# Side-chain replacements in a minibinder against lambda replication protein O

The target is the bacteriophage lambda Replication protein O N-terminal domain-containing protein, possibly just one domain of it, and the binder is a 93-residue minibinder.

Target sequence: MAYTKIENKILDKILTSNFTKRQLKILLFIIRFSYGLGRKYAVLKKRDFYFTGILPYYVEEELKKLILRGVIKWNPKLGISWINRNLKEWVDKGQKVDLFKG

Starting binder sequence: GIEEFRKQAREVYAAAQKTLAEADAVLKKLATTMDPKGHAETAEFFGLMREEFDDSLAQAEASGDEEEAEQLLALMQEDYGILRFFLAKLQEQ

Predicted structure:
């Protein structure tokens, strides 16, 4: 498939949530290898994330943060991950820059 | 041809439905012994797989493109293999 279909709800939630650059790269990577293959889940081992250019030890740390925030789900035995589509479970880690006003 | 791919897709779908029913039964047996978070995430994954098979079969039946039908069958076959592997790992509890 030459493009990736993703629900606007998920995209909007990502756009309005506070993520680091590394976290956004990880999310895009999971999206690319799930929705980008016509599936709702990705088959990715930790080492597959090296293609993002993120150093291995940062990958583990950022994955843990995304899991704790309820943004992604991860099954380490199978190397299966997916975007949590229950968007109400997504947590901003107490840091909210609500300075959208000028 | 395209009808051969559709026939195989229906066969994979039937096998997947049977396997998903078995997966539900196994997950019920594990409700009191498995970590609750792991249990909920496993149930969520089986739900995603169910949606995946439903969507893939529907697309294969609607497709008028032989190459697209073949690609959908390959996706379903891969999904089925992953489902079988995960179920086997779950049963090793």
């Amino acid at each position: 498939m030459a493009y990736t279909k993703i629900e606007n709800k998920i995209l909007d939630k990502i756009l309005t949530s506070n993520f680091t650059k590394r976290q956004l790269k990880i999310l895009l990577f999971i999206i690319r290898f799930s929705y980008g293959l016509g599936r709702k889940y990705a088959v990715l081992k930790k080492r597959d994330f090296y293609f993002t250019g993120i150093l291995p030890y940062y990958v583990e740390e950022e994955l843990k943060k995304l899991i704790l925030r309820g943004v992604i789900k991860w099954n380490p035995k199978l190397g299966i991950s997916w975007i949590n589509r229950n968007l109400k479970e997504w947590v901003d880690k107490g840091q909210k820059v609500d300075l959208f006003k000028g | 041809g395209i009808e051969e791919f559709r026939k195989q897709a229906r066969e994979v779908y039937a096998a997947a439905q049977k396997t998903l029913a078995e997966a539900d039964a196994v997950l019920k047996k594990l409700a009191t012994t498995m970590d609750p978070k792991g249990h909920a995430e496993t149930a969520e994954f089986f739900g995603l797989m169910r949606e995946e098979f439903d969507d893939s079969l529907a697309q294969a039946e609607a497709s008028g493109d032989e190459e697209e039908a073949e690609q959908l069958l390959a996706l379903m076959q891969e999904d089925y293999g992953i489902l079988r592997f995960f179920l086997a790992k779950l049963q090793e509890q």

The site on the target is mostly loops and strands. It combines positively charged side chains (R39, K40, K73 and R85) with aromatic and aliphatic ones (Y41, L78, I80 and W82), and the binder meets it with helices 2 and 3. All structures and outcomes here are computed, and none has been checked by experiment.

## Trial 1: F86V

Following F86V, the complex is predicted to be more stable. On binder helix 3, F86 rests against the target's loop residue L78, and the smaller valine does the same. A compact hydrophobic group may fit there more easily than a ring, though the unchanged contact does not explain the gain. F86V is carried forward.

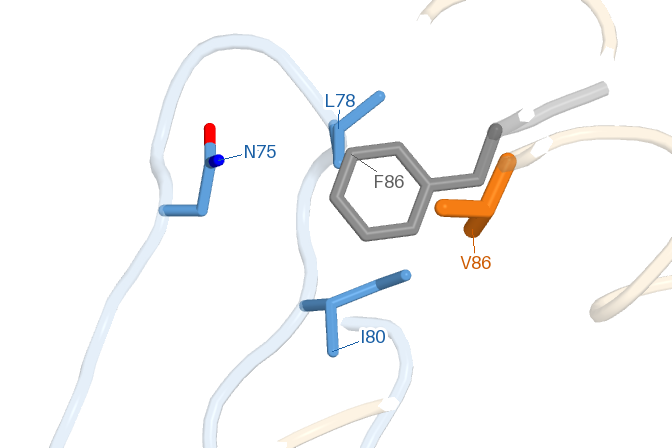
F86V near target N75, L78 and I80, with the old side chain in gray, the new one in orange and target residues in blue. Each close-up shows one of several predicted models, with close polar atoms joined by dashes; the discussion ignores those that don't recur across predictions.

## Trial 2: E51K

Carrying E51K, the binder has a weaker predicted interaction than the best design so far. E51, on helix 2, forms a salt bridge with target R85, whereas lysine finds no lasting partner. Reversing the charge probably turns attraction into repulsion, and the binder keeps E51.

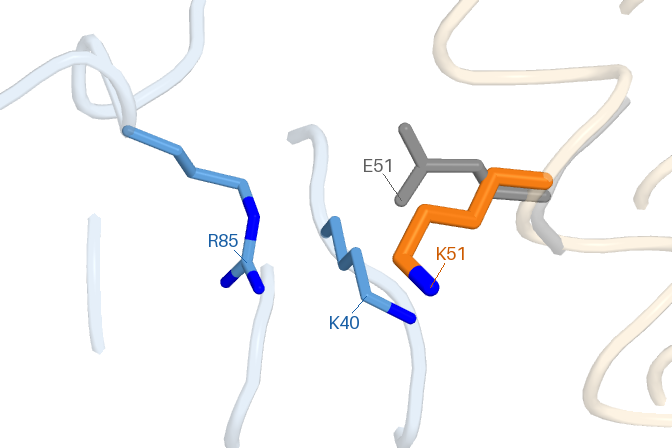
E51K beside the target's K40 and R85.

## Trial 3: E52D

If E52D is tested, it is expected to come out far ahead of the best design so far. E52, on helix 2, lies against target R39 and hydrogen-bonds to the backbone of K40. Aspartate preserves those contacts while also packing against K40 and forming a salt bridge with it.

Being one carbon shorter seems to put the carboxylate where it can engage both the backbone and the side chain of that lysine. E52D joins F86V in the design.

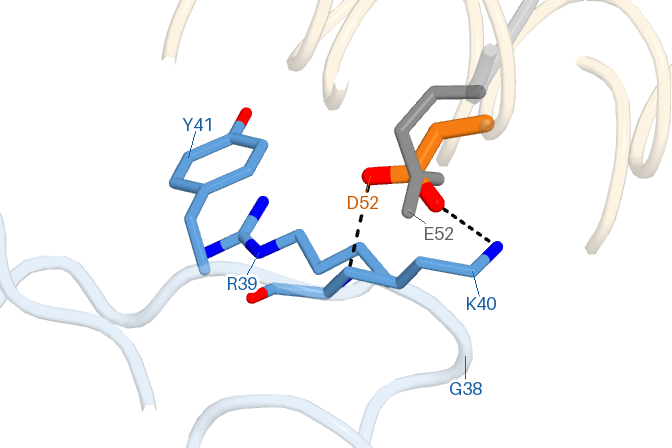
E52D at the target loop of G38, R39, K40 and Y41.

## Trial 4: D52R

The bottom line on D52R is much poorer predicted binding. Where aspartate nestles against target R39 and K40, arginine leaves the binder without a reliably modelled placement, so there are no new contacts to interpret. A long, positive side chain is plausibly a poor match for this positive loop. D52 stays.

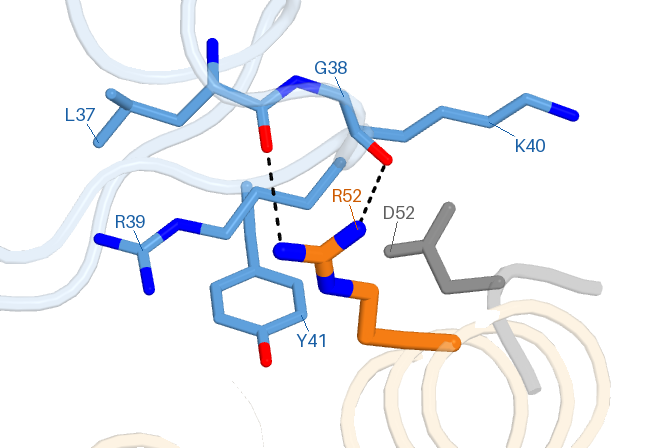
D52R with target residues L37 through Y41.

## Trial 5: D55Y

Following D55Y, the modelled complex is less stable. D55, further along helix 2, makes its own salt bridge to target K40, while tyrosine holds no consistent contact with the target. Losing a polar partner for that lysine is the likely cost, and the replacement is dropped.

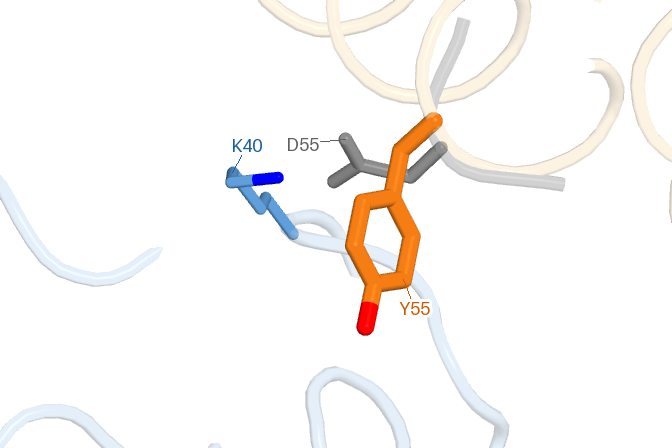
D55Y next to target K40.

## Trial 6: D52T

With D52T, the binder is predicted to hold the target more weakly than the best design so far does. Threonine still touches target R39 but gives up the packing, backbone hydrogen bond and salt bridge with K40. Elsewhere, binder E51 loses a salt bridge to K40, and binder L75 shifts from target G38 to R39. Being small and polar is apparently not enough here, so D52 remains.

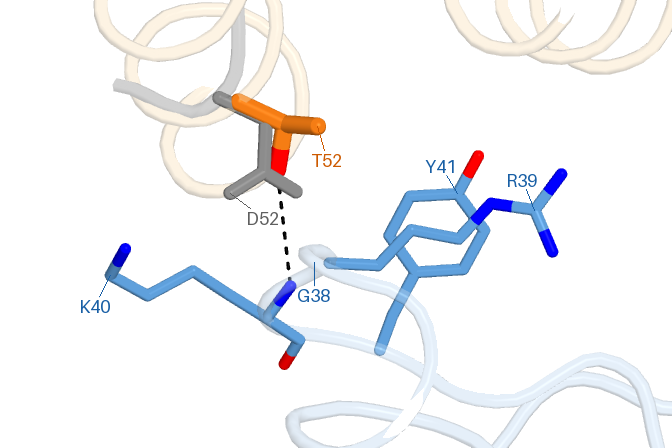
D52T alongside target G38, R39, K40 and Y41.

## Trial 7: F85W

In a test, F85W is expected to finish about level with the best design so far. Both phenylalanine and tryptophan at this helix 3 position lean on target L78. The larger ring gains no new partner, which may be why it adds nothing evident. The binder keeps F85.

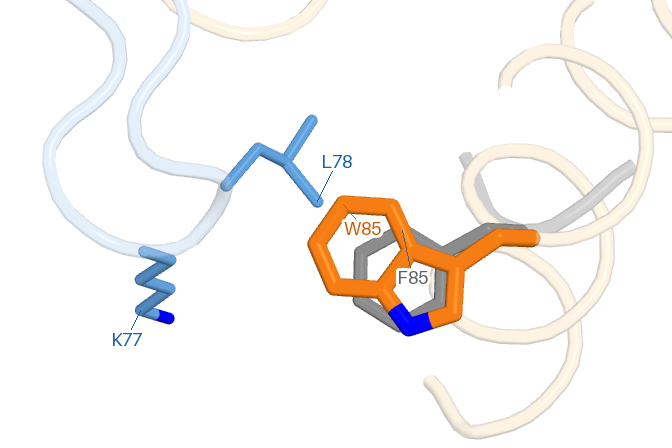
F85W near the target's K77 and L78.

## Trial 8: E44W

For E44W, the prediction comes down to much poorer binding. E44, on helix 2, forms a salt bridge with target K73, and both hydrogen-bonds to and packs against target W82. Tryptophan retains only the packing on W82. This suggests that the carboxylate's polar bonds to these strand residues matter more than extra hydrophobic surface. E44 is retained.

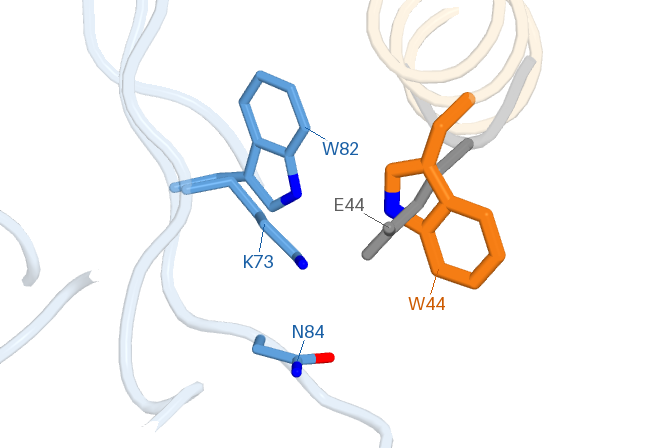
E44W with target K73, W82 and N84.

## Trial 9: F45W

After F45W, the computed complex is about equally stable. F45, on helix 2, sits on the hydrophobic patch formed by target Y41, I80 and W82, and tryptophan covers the same residues. The patch seems to accept the added bulk without rewarding it, and the replacement is not kept.

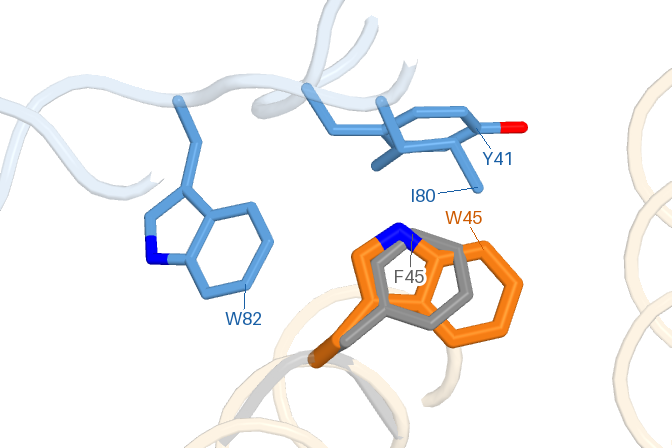
F45W against target Y41, I80 and W82.

## Trial 10: D79L

Carrying D79L, the binder roughly matches the best design so far in predicted strength. D79, on helix 3, has a salt bridge to target R39, along with a hydrogen bond and packing to Y41. Leucine trades these for packing against R39. Nonpolar contact with the arginine's long side chain may offset the lost bonds. D79 stays in place.

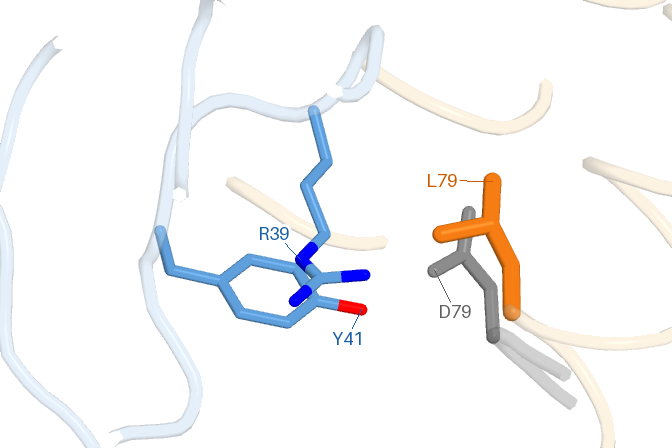
D79L beside target R39 and Y41.

## Trial 11: L48S

Put to the test, L48S is predicted to fall far behind the best design so far. L48, on helix 2, lies against target K40 and W82, but with serine the binder cannot be placed on the target with confidence. Leucine probably supplies hydrophobic bulk that a small polar group cannot, and serine is also less favorable in a helix. L48 is kept.

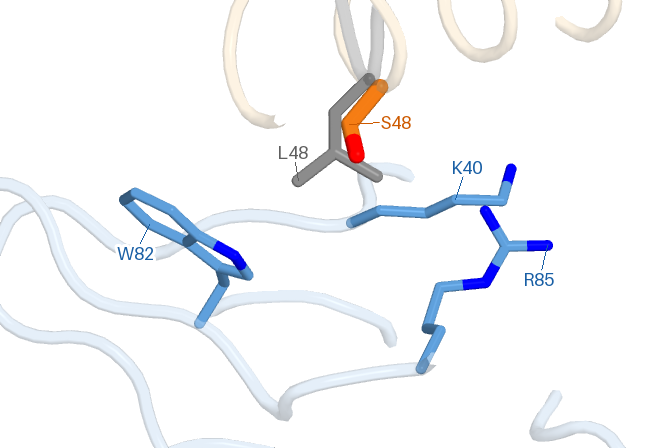
L48S with the target's K40, W82 and R85.

## Trial 12: F45L

The upshot of F45L is improved predicted binding. Leucine touches target Y41, I80 and W82 just as phenylalanine does, and binder E41 now also packs against W82. Since tryptophan made little difference here, the patch does not appear to need a ring, and a smaller hydrophobic side chain may let the helix settle more comfortably. F45L is carried forward with E52D/F86V.

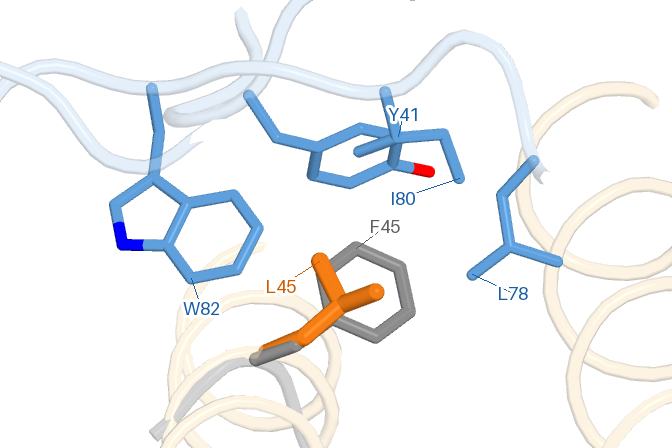
F45L among target Y41, L78, I80 and W82.

## Trial 13: I82Y

Following I82Y, predicted stability is about the same. On helix 3, isoleucine and tyrosine both contact target Y41 and V43. The new hydroxyl makes no hydrogen bond to the target, so the two side chains seem to do the same packing job. I82 remains.

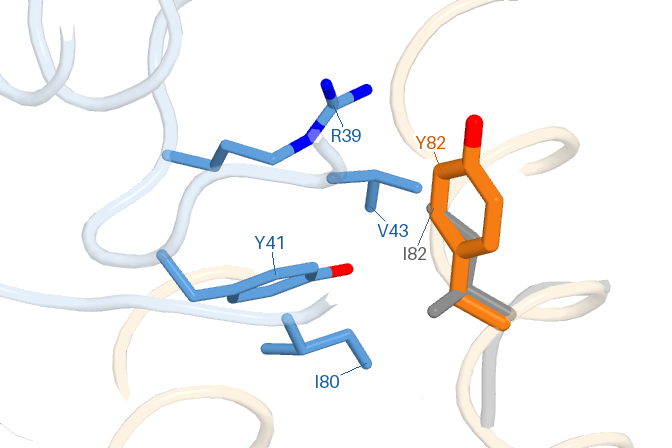
I82Y near target R39, Y41, V43 and I80.

## Trial 14: D52I

With D52I, the modelled interaction is far weaker than that of the best design so far. Isoleucine still packs against target R39 and K40, but the salt bridge and backbone hydrogen bond to K40 are gone. Aspartate's advantage therefore seems to lie in well-placed polar bonds, which filling the space cannot replace. The design keeps D52.

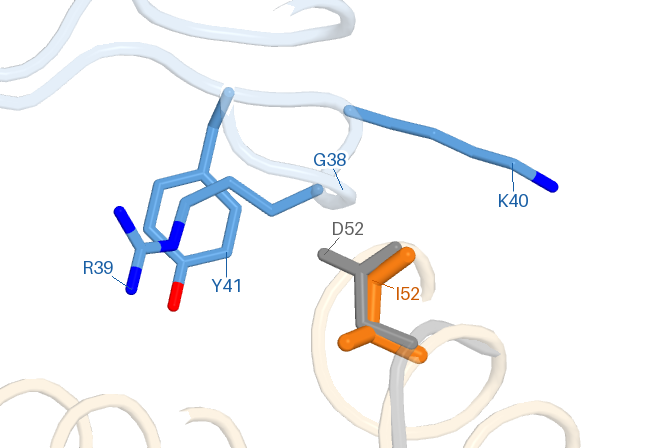
D52I at target G38, R39, K40 and Y41.

## Trial 15: D79E

If tested, D79E is expected to come out roughly even with the best design so far. Aspartate's salt bridge to target R39 and hydrogen bond to Y41 give way to a glutamate that only grazes G38, R39 and Y41. Taken with D79L, this suggests that those bonds bring little net benefit. The replacement is not adopted.

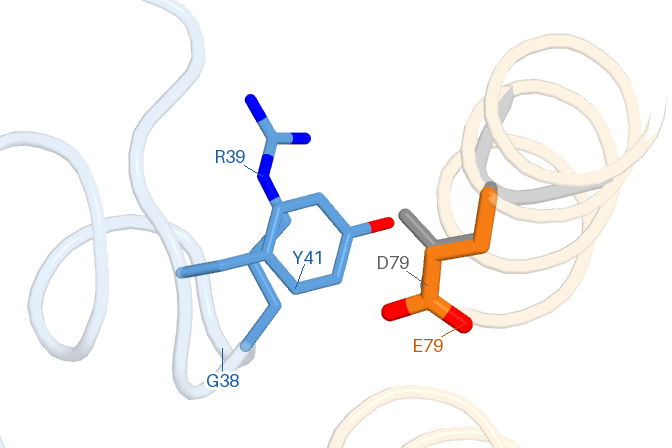
D79E alongside target G38, R39 and Y41.

## Trial 16: D55Q

The bottom line on D55Q is that predicted binding is essentially unaffected. Glutamine exchanges the salt bridge with target K40 for a hydrogen bond to the same residue. Compared with tyrosine, which loses the contact and fares worse, this implies that a polar link matters more here than a full charge. D55 stays.

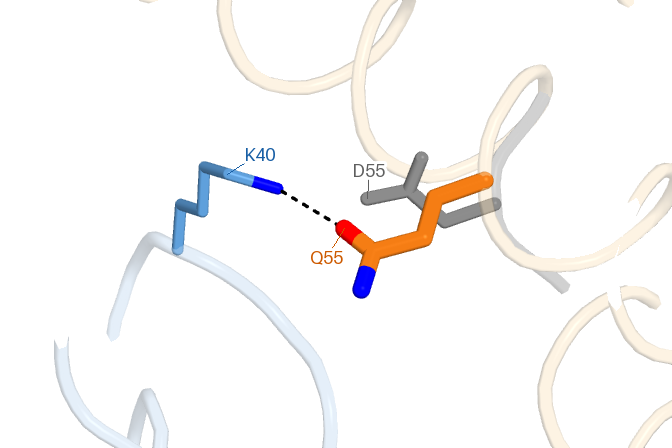
D55Q beside the target's K40.

## The resulting design

The best design overall carries F45L/E52D/F86V. It ranks far above the starting binder, and its interface is predicted with confidence.

Final binder sequence: GIEEFRKQAREVYAAAQKTLAEADAVLKKLATTMDPKGHAETAELFGLMREDFDDSLAQAEASGDEEEAEQLLALMQEDYGILRFVLAKLQEQ

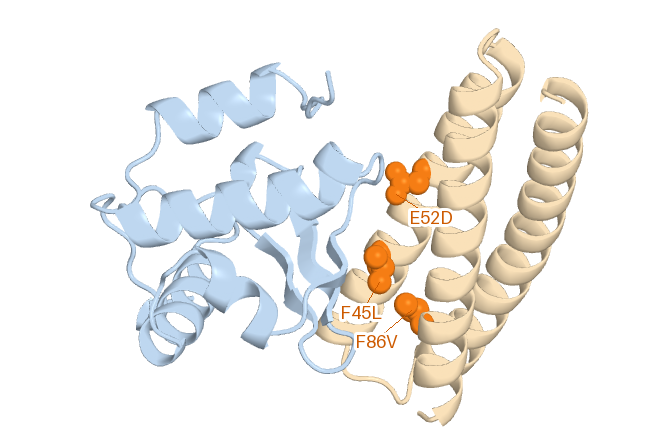
The whole final complex, with the target in pale blue, the binder in pale orange and the F45L/E52D/F86V side chains as orange spheres.

## What this target wants from a binder

The predictions favor a helix 2 that sets acidic side chains around a hydrophobic center. Binder position 52 does best with aspartate, which engages target K40 through both backbone and side chain, and even glutamate is far behind. Glutamate is favored at 44, facing target K73 and W82, and at 51, facing R85 and K40. Position 55 appears to need a polar partner for K40, and either aspartate or glutamine serves.

In the center, the predictions favor leucine at binder position 48, against target K40 and W82, and leucine over the aromatic rings tried at 45, against Y41, I80 and W82. Helix 3 is more forgiving. Valine beats phenylalanine at 86, beside target L78, while positions 79, 82 and 85 tolerate the replacements tried.

The changes to avoid, according to the predictions, are a positive charge at binder position 51 or 52, losing the carboxylate at 44 or 52, a bulky ring at 55, and a small polar residue in place of L48.